# Stepwise mutation of a nanobody against a Brassiceae RING-type domain-containing protein

The target was a RING-type domain-containing protein from Brassiceae, possibly a single domain of it.

Target sequence: MAAKEIDVGSSSFSGGDPCPICLGPILQESYLDTCFHKFCFGCIKQWIKVVSSKVSKPLSSVKCPLCKTDNISIIYNFDGHSFDRHYVDPNVTNGFVLTKEQRYRLQCYYTESGLLADVFDVPRFWKLKKFLQPNRWLESWLRRELQALMQEEDVDIILHHLVGVMDSFCKRTEQRRKQETRSGEVFQEQFKSVVAEAARPFLMARTDRFVDELELFLASGLNMEAYDAVYKKRLDKNNSRENGVANEAREGEESTRTRATPNLFLFEEDSD

Starting nanobody, numbered sequentially rather than by an antibody scheme: EVQLVESGGGLVQAGGSLRLSCVASGIIIDRILMAWYRQPPGNERDWVATILEDETLYADSVKGRFTVSRDNAKNTLYLQMNSLEPEDTATYYCWDNGEQIWGQGTLVTVSS

Structure prediction before any mutation:
């Protein structure tokens, strides 16, 4: 029988697969900025160099070797609070600087999903149809998240598109009030599906994670300051648990993702 | 029916103290996330404090002066406010994540 006794060592430290380019352990962990697939920094830089040498003009973006998503930069050298960025286009000087809060949120998208799964009553949010109530902080939250994920200051077109899609869904649901028979789980699925469809052309591989984060924010009913405080508290608790019980097996063994690793949070010394 | 009812607001001089209460009915508040917010006159509603299970979190503006707690036997959330300043003048609201509802608010006025 083909026993797949592979790579035990590499999965214990990085929490992920080997580098897709060199097939070895990932050295200087790096991510492409749109799809968040992980590579050795040197390997992905060499990939860009090779692709660039085949065209007569400097590239402004590069397609991910795994998923073909266009990416404009490499994210690397996280220190628990910030990332460094290497742009594909050597002539680009990035004038848009992420705020501290935006960098923090971008780091959260690298974490294991579900850290807040037991904090907010998500099933009850859908059952009680709380998604129909206006959320006064939603546009500010969306702007921050979109600016962090897309690394652009101007996200108005995408922002208003997403708000419009959510408003349209809610309006249709209210118009069917007397005929309404759907359960909370059906509302959840349909709402998340329409938002994901609208966001996918812009967020690509990060779309499903973004929709999960949006759901948590909506279900919280908190403003951004309060929400971030709760999120940071859970991140600190998870990091302390990881540091205090080093020989404990990884809890997310079934959900080890190629886009993010627990390593980002093993090195965080985040204190408020 | 689930309701949150705030009380304990009033007029107090700077440096004084007040204790706000939020009595929940129709829901048991044990271990659910609850929060205090405040809305200063003519301004937006700002976060004050959160209690999650046994953990408490505070906005920087109230840290060290305010304490959030709950009494599960009385199904009541409290906000102890010490060293009050005129900037603490606001309507204070209780928030319950379990039912995702607000209370009606209680007015606190701090005079100089």
């Amino acid at each position: 029988m083909a026993a797949k006794e592979i790579d035990v060592g590499s999965s214990s430290f990085s929490g992920g697969d080997p580098c897709p380019i060199c097939l070895g352990p990932i050295l200087q962990e790096s991510y492409l900025d749109t799809c968040f697939h992980k590579f050795c920094f040197g390997c992905i830089k060499q990939w860009i160099k090779v692709v660039s040498s085949k065209v007569s003009k400097p590239l402004s973006s590069v397609k991910c070797p795994l998923c073909k998503t266009d990416n404009i930069s490499i994210i690397y050298n996280f220190d628990g609070h910030s990332f460094d960025r290497h742009y594909v286009d050597p002539n680009v000087t990035n004038g848009f600087v992420l705020t501290k809060e935006q960098r923090y949120r971008l780091q959260c998208y690298y974490t294991e999903s579900g850290l807040l799964a037991d904090v907010f009553d998500v099933p009850r949010f859908w059952k009680l149809k709380k998604f129909l109530q206006p959320n006064r902080w939603l546009e500010s939250w969306l702007r921050r998240e979109l600016q962090a994920l897309m690394q652009e200051e101007d996200v108005d077109i995408i922002l208003h598109h997403l708000v419009g899609v959510m408003d349209s869904f809610c309006k249709r649901t209210e118009q069917r009030r007397k005929q309404e028979t759907r359960s909370g789980e059906v509302f959840q699925e349909q709402f998340k599906s329409v938002v994901a469809e609208a966001a996918r052309p812009f967020l690509m591989a990060r779309t499903d994670r973004f929709v999960d984060e949006l759901e948590l924010f909506l279900a919280s009913g908190l403003n951004m300051e309060a929400y971030d405080a709760v999120y940071k508290k859970r991140l600190d608790k998870n990091n302390s648990r990881e540091n205090g019980v080093a020989n404990e097996a990884r809890e997310g063994e079934e959900s080890t993702r190629t886009r993010a690793t627990p390593n980002l949070f093993l090195f965080e010394e985040d204190s408020d | 029916e689930v309701q949150l009812v705030e009380s304990g607001g009033g007029l107090v001089q700077a440096g004084g103290s007040l204790r706000l209460s939020c009595v929940a009915s129709g829901i048991i508040i044990d271990r659910i996330l609850m929060a205090w917010y405040r809305q200063p006159p003519g301004n937006e509603r700002d976060w004050v404090a959160t209690i999650l299970e046994d953990e408490t979190l505070y906005a920087d503006s109230v840290k060290g002066r305010f304490t959030v707690s709950r009494d599960n036997a009385k199904n009541t959330l409290y906000l102890q406010m010490n060293s009050l300043e005129p900037e603490d003048t606001a309507t204070y609201y209780c928030w319950d994540n379990g039912e995702q509802i607000w209370g009606q608010g209680t007015l606190v006025t701090v005079s100089s």

All structures and outcomes below were computed, and none was measured.

## 1. W95D and E99W

Both mutations lay in the binder's CDR3. W95 had rested on target G221, while E99 had formed a salt bridge with target R124 and a backbone hydrogen bond to target K130. Predicted affinity was essentially unchanged, and the starting design remained the parent.

W99 lay against target R124, L128 and K130, but D95 found no steady partner, and binder N97 and Q100 lost contacts. The new aromatic packing may have offset these losses.

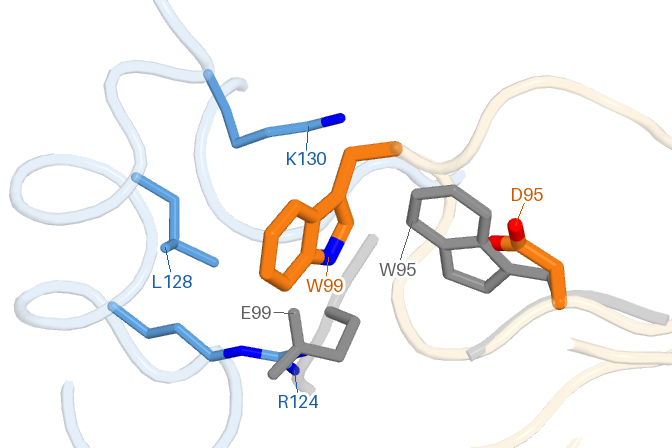
E99W and W95D near target R124, L128 and K130 (blue), with old side chains in gray, new ones in orange and the parent laid onto the mutant's pose. Each close-up shows one of several predicted models, with close polar atoms joined by dashes; the discussion ignores those that don't recur across predictions.

## 2. L33M and L52D

L33 in CDR1 had contacted target F120 and L222, and L52 in CDR2 had contacted target V119. The calculation rated the mutant about level with the parent, which was kept.

M33 retained only F120, D52 formed a salt bridge with target R234, and binder W95 gained contact with target S220 and L222. Hydrophobic contact seemed to have been traded for a charge pair at little net cost.

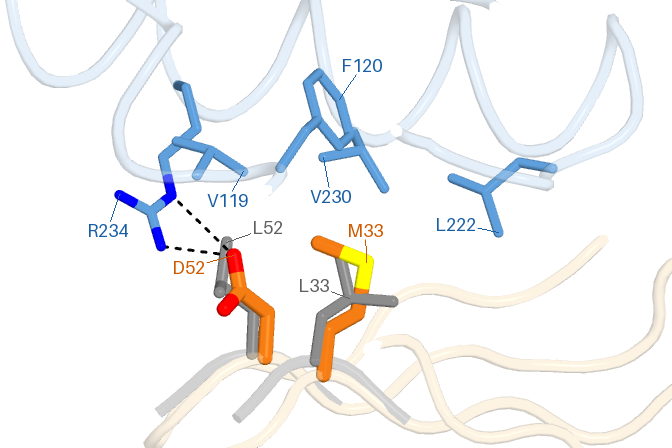
L33M and L52D with target V119, F120, L222, V230 and R234.

## 3. L33A and G98M

Binder L33, which sat against target F120 and L222, was shortened, and methionine replaced G98, a CDR3 residue that grazed target R124. The result was a large predicted loss.

No reliable pose was obtained. Alanine probably left the hydrophobic surface around F120 poorly covered, although its effect could not be separated from that of G98M.

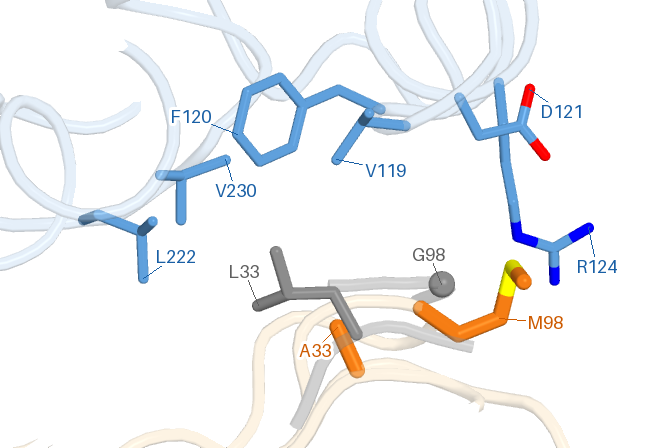
L33A and G98M with target V119, F120, R124 and L222.

## 4. L57E and Q100E

L57 in CDR2 had lain along the target helix bearing A229, V230 and K233. Q100 in CDR3 had touched target K130 and hydrogen-bonded to the backbone of target A219. Predicted affinity decreased.

The mutant could not be placed with confidence. Either glutamate might have been responsible despite the nearby lysines: one put a charge on a largely nonpolar patch, and the other removed an amide able to donate a hydrogen bond.

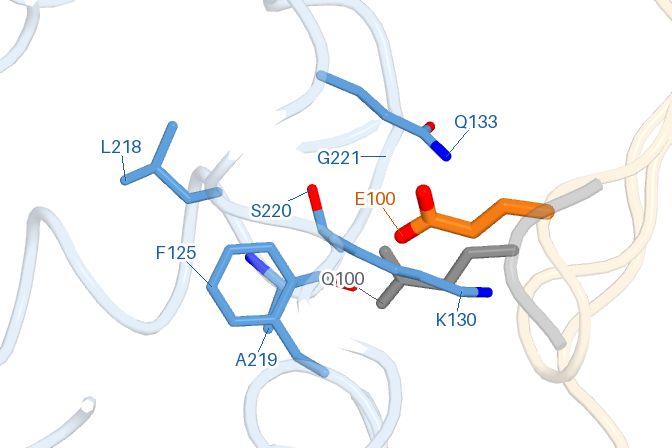
Q100E with target K130, A219, S220 and neighboring residues.

## 5. E55W and N97V

E55 in CDR2 had leaned on target K233 and paired with target K237. N97 in CDR3 had hydrogen-bonded to the target backbone at A219 and S220. This mutant was strongly disfavored by the calculation.

Its binding mode was uncertain. Exchanging an acid for a bulky ring beside the lysines was a plausible cause, but a cost from the branched valine could not be excluded.

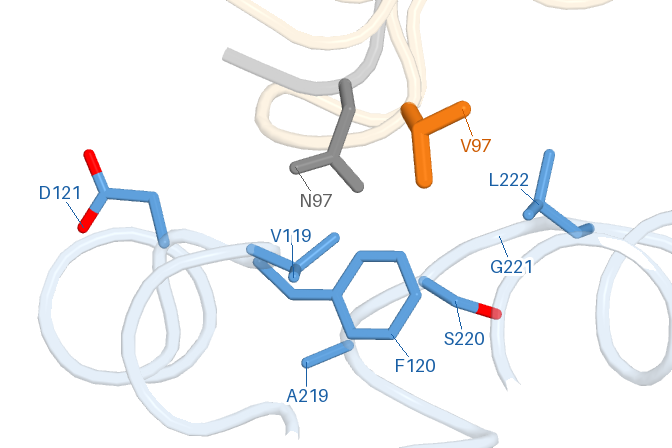
N97V near target F120, D121, A219 and S220, with the mutant laid onto the parent's pose.

## 6. E55D and G98A

Binder E55, in contact with target K233 and K237, was shortened by a methylene group, and binder G98, at the edge of target R124, received a methyl group. Predicted affinity increased, and the mutant became the parent.

D55 preserved both the K233 contact and the K237 salt bridge. A98 made a backbone hydrogen bond to R124, and binder W95 gained contact with target S220. Both new residues are less flexible than their predecessors, which may have steadied the loops, but neither was tested alone.

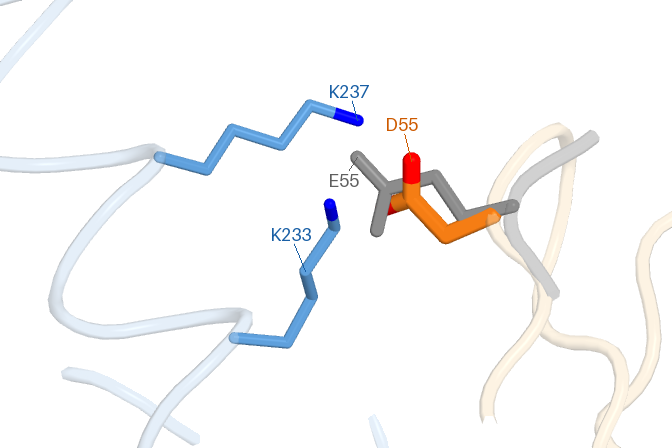
E55D with target K233 and K237.

## 7. D55T and I101D

Binder D55 had touched target K233 and paired with target K237, whereas I101 in CDR3 had only brushed target K130. The calculation disfavored the mutant.

T55 still touched K233 but lacked the salt bridge, and D101 made no lasting contact. Binder N97 also lost its hydrogen bond to target A219, and binder Q100 its contact with K130. The missing charge pair, a disturbed CDR3 or both could account for the result.

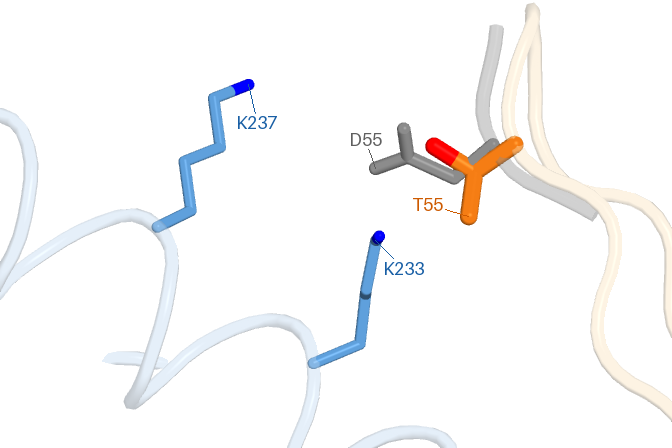
D55T with target K233 and K237.

## 8. A59S and A98S

A59 in CDR2 had made marginal contact with target E225, and binder A98 had made a backbone hydrogen bond to target R124. There was no appreciable predicted change, so the parent was retained.

S59 remained peripheral. S98 only skimmed target D121, R124 and L128, without the backbone bond. Neither hydroxyl appeared to find a useful partner.

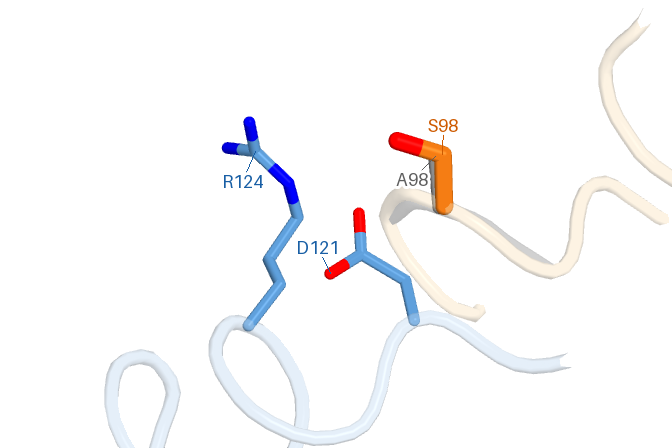
A98S with target D121 and R124.

## 9. N97G and E99Y

In the parent, binder N97 touched target F120 and hydrogen-bonded to the target backbone at D121, A219 and S220. Binder E99 paired with target R124 and made a backbone hydrogen bond to target K130. The mutations gave a predicted gain and were both carried forward.

Y99 hydrogen-bonded to R124, lay against target L128 and kept the backbone bond to K130. G97 had no persistent contact, and binder Q100 no longer rested on K130. Tyrosine may have suited this mixed site by offering both a ring and a polar group. Any benefit of glycine was not evident from the contacts.

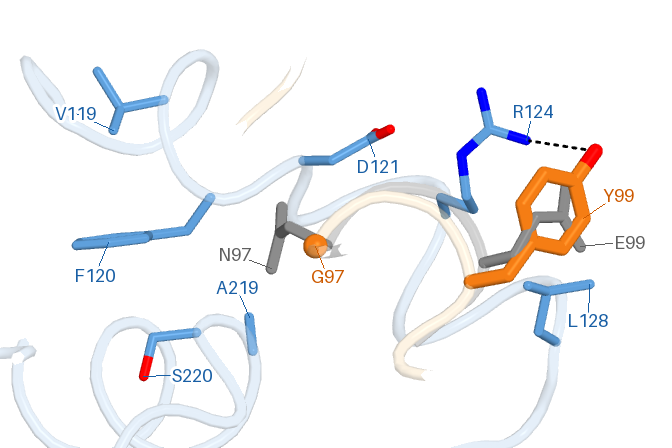
E99Y and N97G with target F120, D121, R124, L128, A219 and S220.

## 10. M34L and D55E

M34 in CDR1 had made no stable contact with the target, while binder D55 had engaged target K233 and K237. A predicted loss followed.

L34 likewise lacked a partner, and E55 kept the earlier interactions while adding a salt bridge to target R234. The contacts therefore did not explain the loss, which might have reflected glutamate's greater flexibility or altered packing within the nanobody.

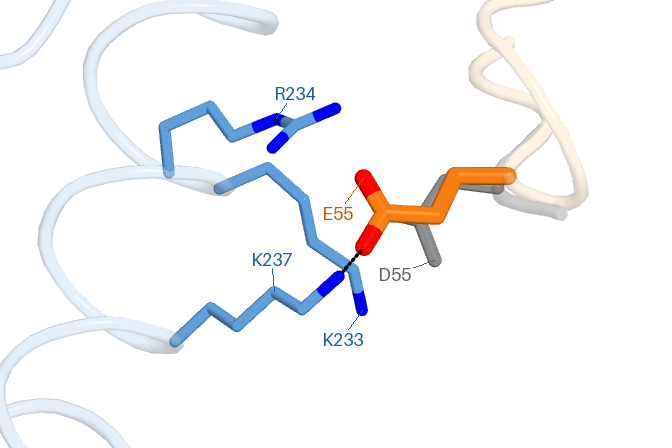
D55E with target K233, R234 and K237.

## 11. D55W and L57W

Tryptophan replaced both binder D55, the partner of target K233 and K237, and binder L57, which covered target A229, V230 and K233. Predicted affinity decreased sharply.

The calculation produced no dependable pose. The acid facing K237 was gone, and two large rings were probably hard to accommodate against the helix.

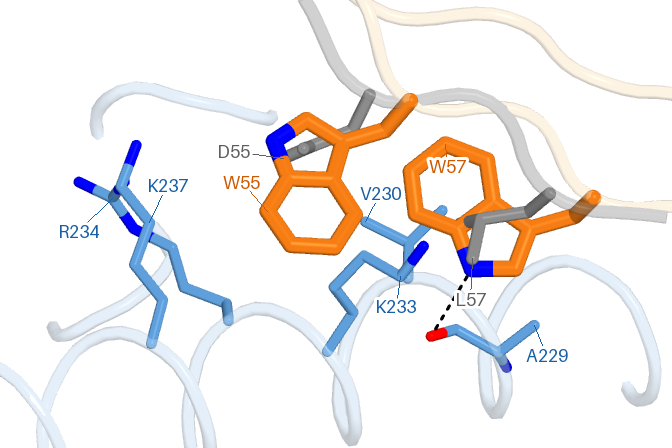
L57W and D55W with target A229, V230, K233, R234 and K237.

## 12. D55W and A98L

Binder D55 had formed the salt bridge to target K237, and binder A98 the backbone hydrogen bond to target R124. The calculation heavily disfavored the combination.

New contacts could not be assigned reliably. Every mutant carrying W55 had now suffered a large predicted loss, suggesting that tryptophan fitted this basic patch poorly, though it was always accompanied by another mutation.

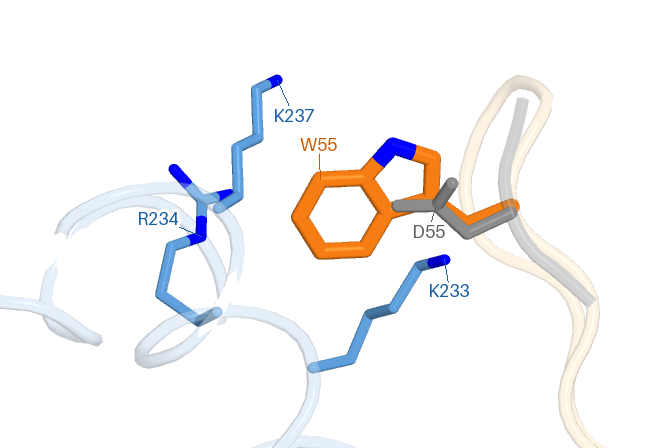
D55W with target K233, R234 and K237.

## 13. T50Y and A98Y

T50 in CDR2 had lightly touched target A226 and V230, and binder A98 had made its backbone bond to target R124. Tyrosine at both positions brought a large predicted loss.

The modelled complex was too uncertain to interpret. A ring in place of the small threonine may have crowded the target helix, but this mutant alone could not distinguish between the two tyrosines.

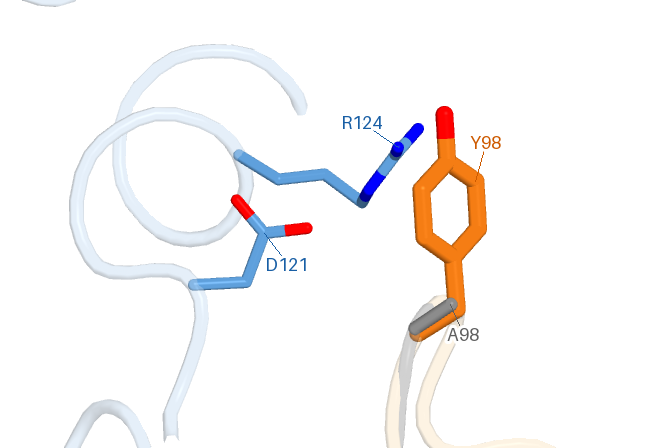
A98Y near target D121 and R124, with the mutant superimposed on the parent's pose.

## 14. T50W and W95F

Binder T50 had been just within reach of target A226 and V230, while binder W95 had covered the target's S220, G221 and L222. Predicted affinity fell steeply.

Again no trustworthy pose emerged. A second large loss with an aromatic residue at binder position 50 pointed to limited space there, although the smaller ring at position 95 may also have contributed.

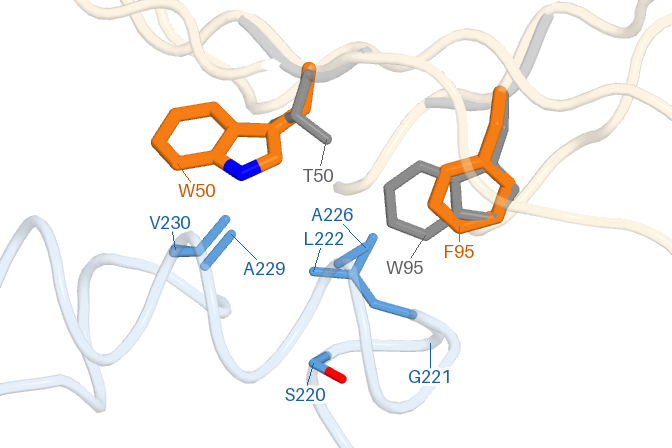
W95F and T50W near target S220, G221, L222, A226 and V230, with the mutant laid onto the parent's pose.

## 15. L33I and A98Y

In the parent, binder L33 contacted target F120, and binder A98 made a backbone hydrogen bond to target R124. The mutant was favored by the calculation and became the new parent.

I33 reached target V119 as well as F120, and Y98 kept the backbone bond while lying against target R124 and L128. In CDR2, L52 shifted from target V119 to V230, D55 gained a salt bridge with target K233, and E53 lost one with target R234. Broader packing at either mutated site could explain the gain. The tolerance of Y98 here also implicated T50Y in the loss seen with mutant 13.

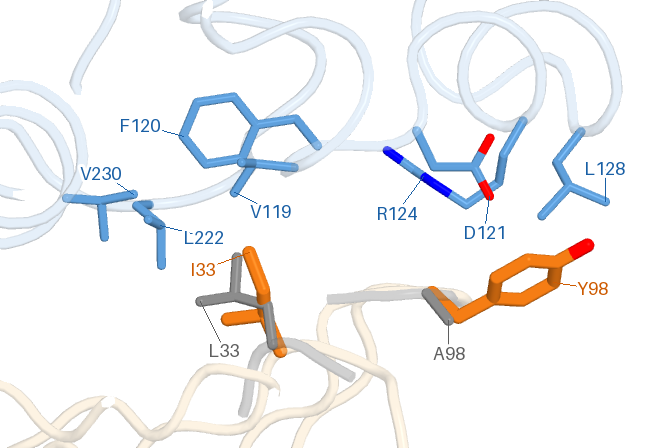
A98Y and L33I with target V119, F120, R124 and L128.

## 16. L57F and W95Y

Binder L57 had sat on target A229, V230 and K233, and binder W95 on target G221 and L222. The outcome was a large predicted loss, and the parent was kept.

F57 touched the same residues, while Y95 contacted G221 and hydrogen-bonded to its backbone but lost L222. Binder I33, W47 and L52 lost contact with target V119, A229 and V230, respectively. Target R234 gained contact with binder L52 and salt bridges with binder E53 and D55. The mutations may have shifted the binder, sacrificing nonpolar packing for which the new charge pairs did not compensate.

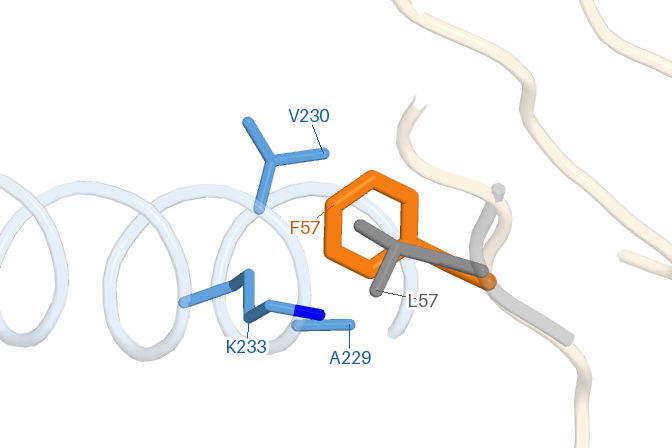
L57F with target A229, V230 and K233.

## The final design and the target's preferences

Mutant 15 was the best design overall. It carried L33I, E55D, N97G, G98Y and E99Y, had a confidently modelled interface and showed a large predicted gain over the starting nanobody.

Final sequence: EVQLVESGGGLVQAGGSLRLSCVASGIIIDRIIMAWYRQPPGNERDWVATILEDDTLYADSVKGRFTVSRDNAKNTLYLQMNSLEPEDTATYYCWDGYYQIWGQGTLVTVSS

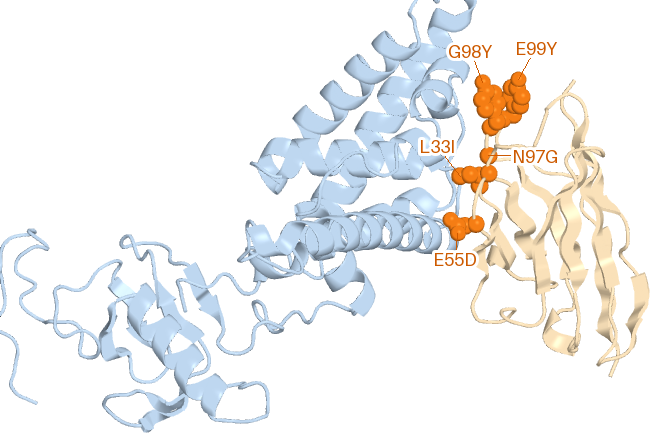
The final complex, with the target in pale blue, the binder in pale orange and side chains that differ from the start as orange spheres.

The predictions favored medium-sized aliphatic residues on the target's nonpolar patches: binder I33 on V119 and F120, and binder L57 on A229, V230 and K233. Beside target K233 and K237 they favored an acid at binder position 55, apparently aspartate over glutamate, with binder D54 also pairing with K237.

In CDR3, they favored tyrosines at 98 and 99 against target R124 and L128, alongside glycine at 97. Binder W95 remained over target G221 and L222, and binder Q100 bonded to the target backbone at A219 and S220. Framework Y37 engaged target N223, and framework W47 covered target E225, A226 and A229, but neither was varied.

The calculation disfavored mutants with large rings at binder positions 50, 55 or 57, alanine at 33, glutamate at 57 or no acid at 55. Because mutations always came in pairs, these assignments remained inferences. Overall, extra salt bridges did not ensure a predicted gain, and the predictions favored extending CDR3's aromatic packing while preserving the fit of CDR2 against the target helix.